# Mutating a minibinder against a Bacillota AAA family ATPase

A site that places exposed hydrophobic side chains beside charged and polar ones sets a binder two tasks: covering the greasy surface, and replacing the water it strips from polar groups. This AAA family ATPase from Bacillota posed that problem for a 70-residue minibinder. All structures and outcomes here were computed, and none was checked by experiment.

Target sequence: MELHLLCGIPGCGKSTLAQSLTGYIISTDQFRKFLWGDENVCKHDKLIFRIVETLTEYMLSIKQNVIIDATNITPKSRKRFIDIAKMHNAKVTVHWINCPVDKAIEQNSKRDRHVPLVVIRSMSKSLQPPSVEEGIDVIRVYNSDLGMESVIE

Starting binder: DEKEEEREILEKILEILVAIVLEMGPKGRIKNPERFKKIHKKFNEFEPYLDKIDKLLDEEDDDDDDDYYS

In the starting model, the binder's first helix lay across target Phe31, Phe34, Ile51, Leu55 and Tyr58, while its second ran past target Trp36, His44 and Lys46. An acidic tail ended in binder Tyr68, Tyr69 and Ser70, which also touched the target. Each candidate was compared with the parent sequence, meaning the best design at that point.

## Asp51Pro

Binder Asp51, in the second helix, only grazed target His44. Proline was predicted to be tolerated, and the parent sequence stood. The new residue made no stable target contact. Although proline often disturbs helices, no cost was apparent here.

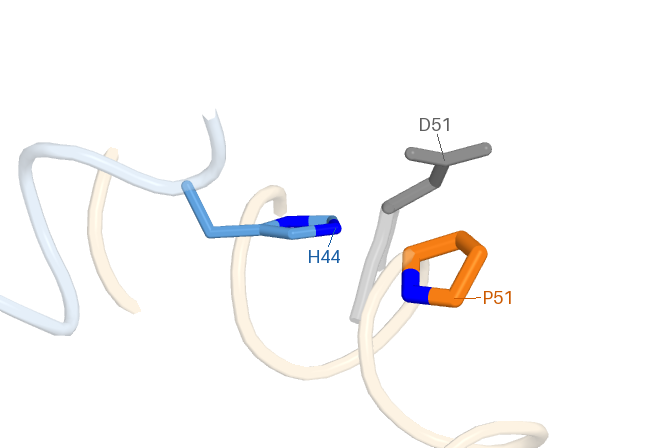
Asp51Pro beside target His44, with the old side chain gray, the new one orange and target residues blue. The close-ups each come from a single predicted structure, whose polar contacts are dashed; the text follows the consensus of the predictions, so the two can differ.

## Asp64Glu

In the binder's tail, Asp64 brushed target Lys76. Lengthening it to glutamate left predicted affinity essentially unchanged, and the mutation was dropped. Glu64 found no lasting partner, so keeping the charge while extending its reach probably mattered little.

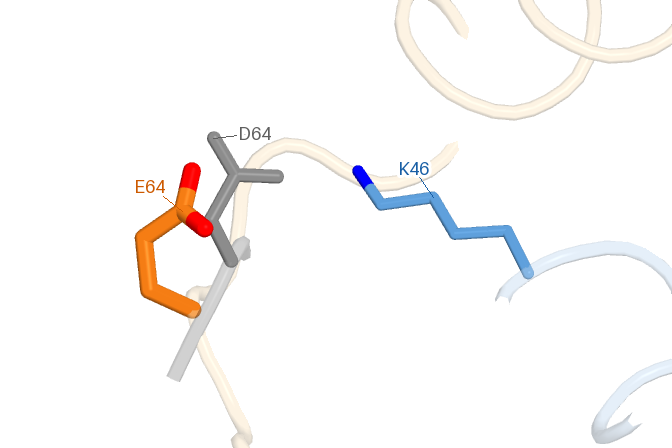
Asp64Glu, shown with target Lys46.

## Leu17Ile

Leu17, in the binder's first helix, rested against target Ile51. With isoleucine there, predicted affinity increased, and this candidate became the parent sequence. Ile17 touched target Phe31, Ile51 and Leu55, while binder Val21 gained target Met59 and binder Leu57 gained target Arg50. Because the two side chains are isomers, the benefit probably came from shape and the way neighboring residues settled.

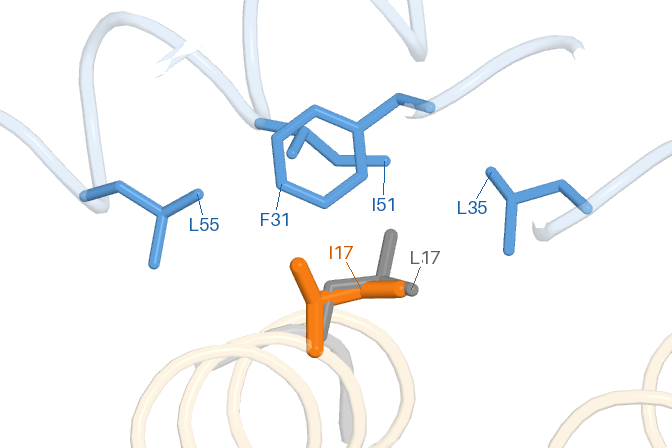
Leu17Ile among target Phe31, Leu35, Ile51 and Leu55.

## Arg29Tyr

Arg29, in the loop between the binder's helices, had no persistent target contact. Tyrosine was computed to be neutral and was not kept. Its ring also failed to engage the target.

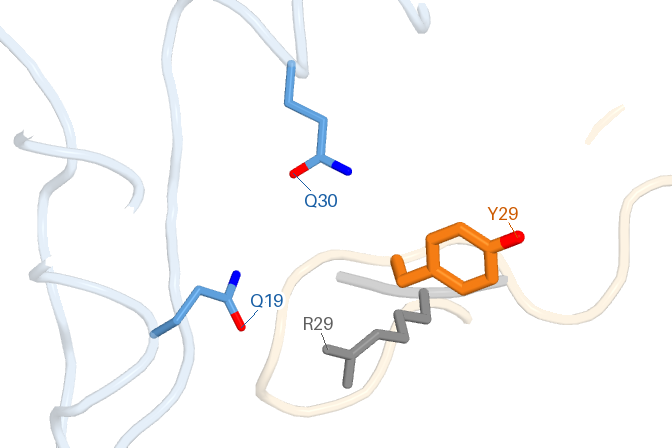
Arg29Tyr with target Gln19 and Gln30.

## Arg29Thr

The same unengaged binder arginine was next changed to threonine. Predicted affinity held level, leaving the parent sequence in place. Thr29 had no steady partner either, and distant new hydrogen bonds from binder Asp67 to target Thr71 and the Ile73 backbone brought no net gain. Position 29 appeared to contribute little.

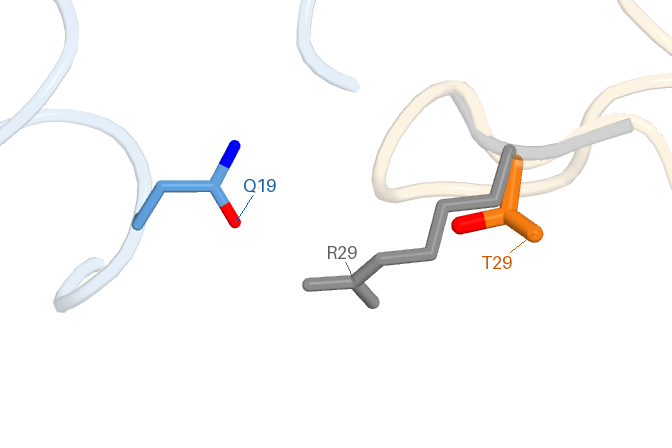
Arg29Thr with target Gln19.

## Lys27Pro

Lys27, in the same binder loop, hydrogen-bonded to the backbone of target Gln19 and Leu21. Its replacement by proline was predicted to be damaging, so lysine stayed. Pro27 leaned on target Gln30 instead, and binder Ile17 lost target Phe31 and Leu55. Proline cannot donate hydrogen bonds and restricts the backbone, so it may have both released the loop and shifted the adjoining helix.

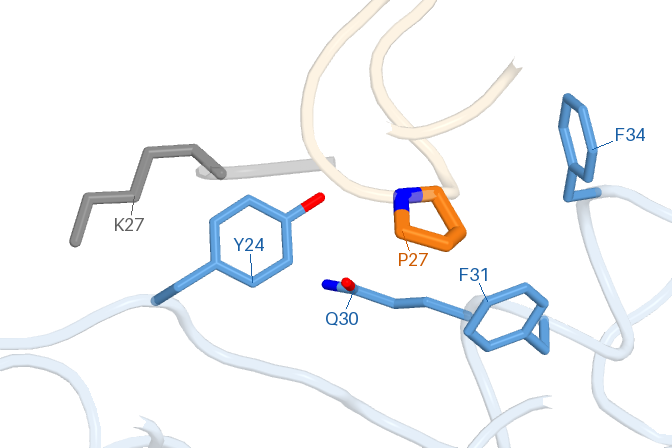
Lys27Pro with target Tyr24, Gln30, Phe31 and Phe34, the old binder superimposed on the new pose.

## Phe43Tyr

Phe43, in the binder's second helix, nestled against target Leu35 and Trp36. Adding a hydroxyl to make tyrosine decreased predicted affinity, and the candidate was rejected. Tyr43 kept Leu35 but lost Trp36, and binder Met24 parted from target Phe34. The hydroxyl probably fitted poorly in this nonpolar spot, since it needs both room and a hydrogen-bond partner.

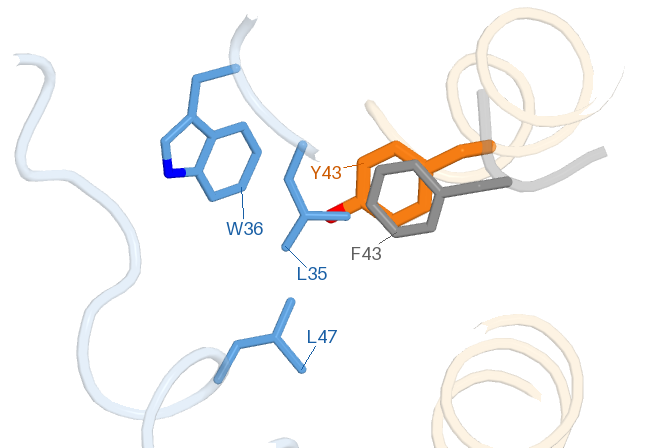
Phe43Tyr beside target Leu35, Trp36 and Leu47.

## Asp63Glu

Asp63 of the binder's tail made only marginal contact with target Lys76. Glutamate was predicted to be tolerated but was not adopted. It formed a hydrogen bond to Lys76 through its backbone, an interaction that does not require a longer side chain.

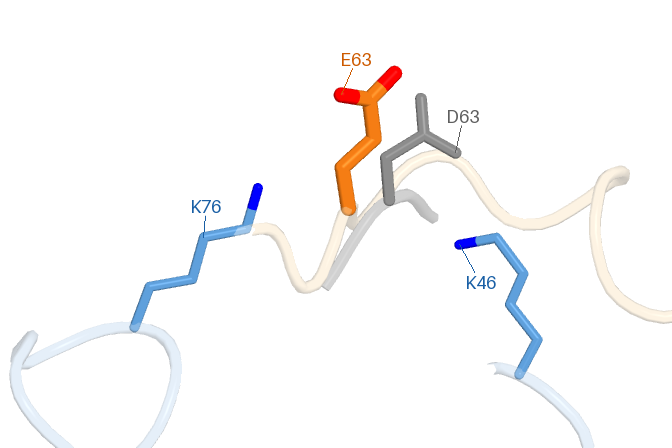
Asp63Glu with target Lys46 and Lys76.

## Gly25Asp

Gly25, just past the binder's first helix, lightly touched target Tyr24. Aspartate was computed to be favorable and joined Ile17 in the parent sequence.

Asp25 itself still only skimmed Tyr24. Elsewhere, binder His40 gained packing with target Leu35, and binder Asp67 hydrogen-bonded to target Thr71, while binder Ile17 and Val21 lost target Phe31. These contacts did not clearly explain the gain, though replacing a flexible glycine may have changed the loop's preferred shape.

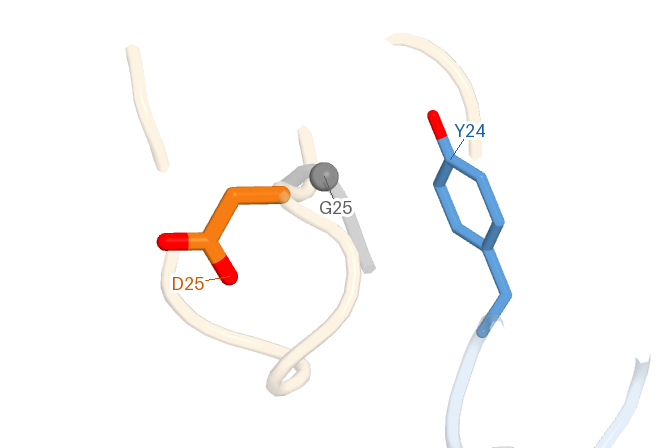
Gly25Asp next to target Tyr24.

## Asp66Tyr

Binder Asp66, in the tail, had no regular partner on the target. Tyrosine made no appreciable difference to predicted affinity and was set aside. It lay against target Lys46, but binder Ser70 lost contacts with target Asp69 and the Thr28 backbone, possibly offsetting the new packing.

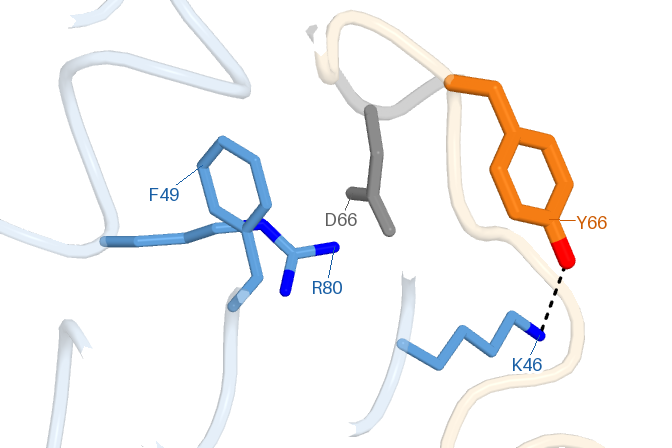
Asp66Tyr with target Lys46, Phe49 and Arg80.

## Leu57Val

Late in the binder's second helix, Leu57 packed against target Lys46 and Leu47. Shortening it to valine was computed to be unfavorable, and leucine was retained. Val57 touched target Lys46 and Arg50 but not Leu47, and binder Asp54 traded its hydrogen bond with target His44 for bonds to the target backbone. Leucine's reach may have helped keep this stretch of helix aligned.

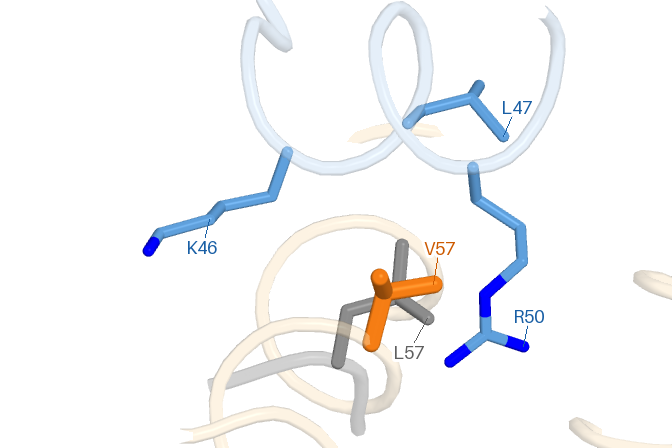
Leu57Val beside target Lys46, Leu47 and Arg50.

## Asp62Glu

Binder Asp62 made glancing contact with target Lys76. Predicted affinity stayed about the same with glutamate, so the parent sequence was unchanged. Glu62 held no target residue, although binder Asp63 gained a salt bridge to Lys76. Neighboring acids in the tail may be able to stand in for one another.

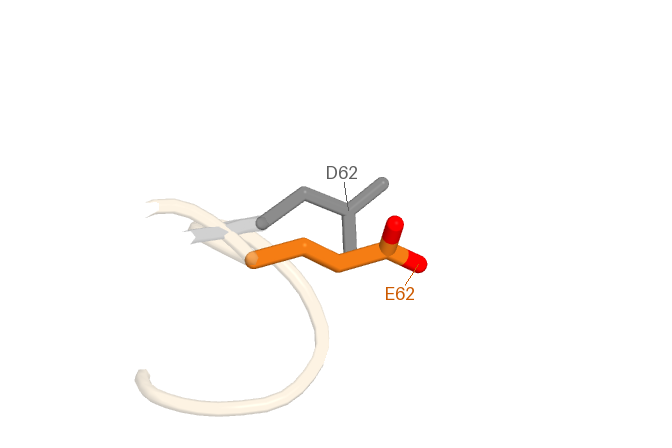
Asp62Glu, with no target residue near enough to draw.

## Ile17Ala

By this stage, binder Ile17 contacted target Leu35, Ile51 and Leu55. Trimming it to alanine was predicted to be advantageous, and Ala17 was carried forward with Asp25.

Alanine touched only Ile51, but its neighbors in the helix gained packing: binder Ile13 with target Leu47, binder Val18 with target Leu55, and binder Ile20 with target Phe31. A smaller residue plausibly let the whole helix seat better. Leu17Ile had also brought contacts elsewhere, suggesting that this position mattered more for the fit of the helix than for the surface it buried itself.

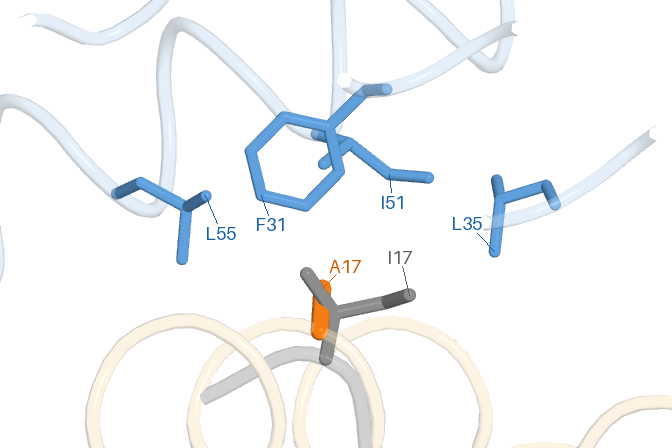
Ile17Ala among target Phe31, Leu35, Ile51 and Leu55.

## Asp66Tyr with Ala17

In the new parent sequence, binder Asp66 formed a salt bridge with target Arg80. Tyrosine was again computed to be neutral and was not retained. This time it had no stable target contact, which suggested that the salt bridge was dispensable.

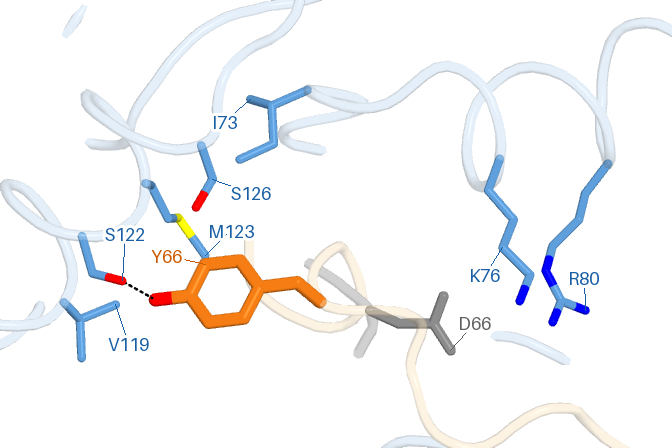
Asp66Tyr with target Ile73, Lys76, Arg80, Val119, Ser122, Met123 and Ser126.

## Asp54Leu

Asp54, in the binder's second helix, both packed against and hydrogen-bonded to target His44. With leucine, predicted affinity decreased sharply, and the candidate was discarded. Leu54 still touched the histidine but could not hydrogen-bond to it. Binder Ile13 also lost target Leu47, and binder Asp63 lost its salt bridge to target Lys76. Packing alone apparently could not replace a polar interaction that may have helped position the binder.

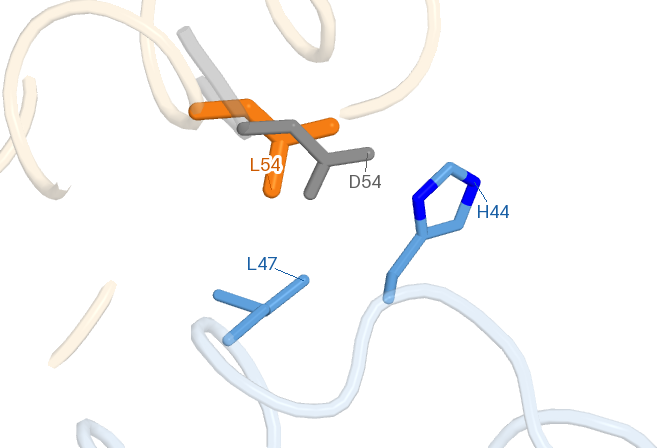
Asp54Leu beside target His44 and Leu47.

## Ser70Asn

The binder's terminal Ser70 hydrogen-bonded to target Ser27 and Thr28, and to the backbone of target Thr28, Asp29 and Asp69. Asparagine was predicted to be tolerated, but serine stayed. Asn70 preserved most of this network and added bonds to target Arg111 and the Asp69 side chain. Either small polar residue seemed sufficient.

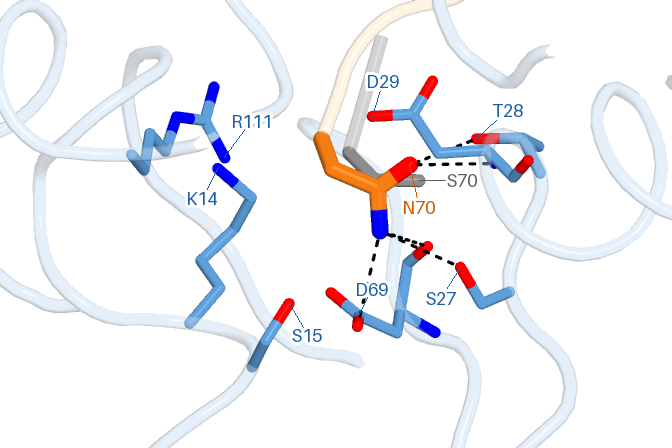
Ser70Asn amid target Lys14, Ser15, Ser27, Thr28, Asp29, Asp69 and Arg111.

## Asp61Lys

Binder Asp61, early in the tail, formed a salt bridge with target Lys76. Reversing its charge with lysine left predicted affinity about level, and the mutation was not kept. Lys61 paired with target Glu53, while binder Asp63 lost its bridge to Lys76 and binder Asp65 gained one to target Arg80. The tail probably compensated by changing partners.

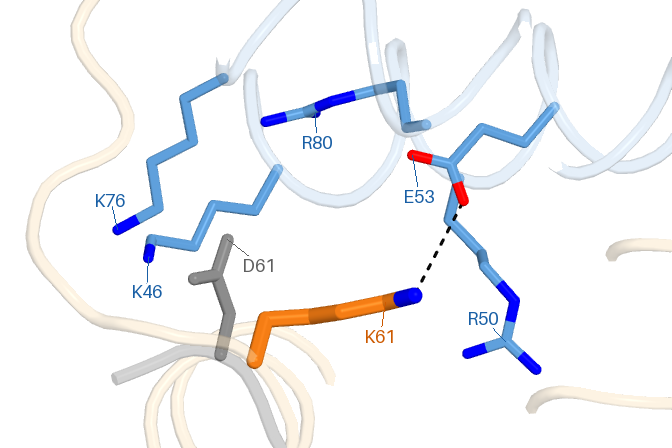
Asp61Lys with target Lys46, Arg50, Glu53, Lys76 and Arg80.

## The resulting design and what the target favored

The best design came from the Ile17Ala candidate and differed from the start by Leu17Ala and Gly25Asp. Its predicted affinity was far higher than the starting binder's, and its interface was modelled with confidence.

Final binder: DEKEEEREILEKILEIAVAIVLEMDPKGRIKNPERFKKIHKKFNEFEPYLDKIDKLLDEEDDDDDDDYYS

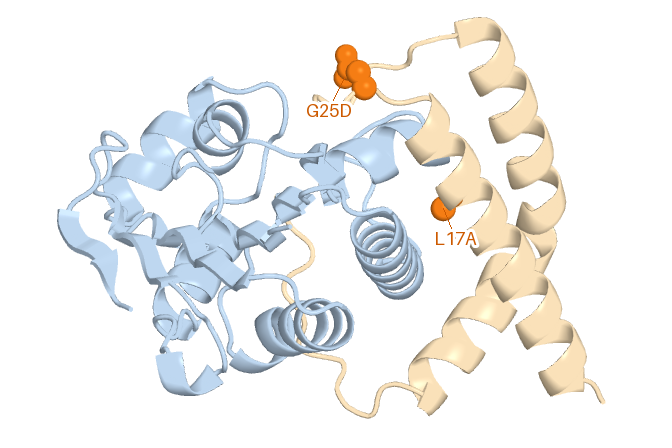
The final complex, with the target pale blue, the binder pale orange and the side chains of Ala17 and Asp25 as orange spheres.

The predictions favored a hydrophobic face of binder Ile13, Leu14, Val18, Ile20, Val21, Leu22 and Met24 over the target patch around Phe31, Phe34, Ile51, Leu55 and Tyr58, with a small alanine at position 17. In the binder's connecting loop, they preferred aspartate to glycine at 25 and a hydrogen-bonding lysine to proline at 27.

Along the second helix, they favored phenylalanine at 43 against target Leu35 and Trp36, aspartate at 54 bonded to target His44, and leucine at 57 reaching target Leu47. They argued against a ring hydroxyl at 43, a shorter side chain at 57 and, most strongly, a nonpolar replacement at 54.

The modelled tail gripped the target through binder Asp67, Tyr68 and Tyr69, which were never varied, and a small polar residue at 70. Its earlier acids lay near target Lys46, Lys76 and Arg80, but single mutations among them, like those at binder positions 29 and 51, offered no predicted gain.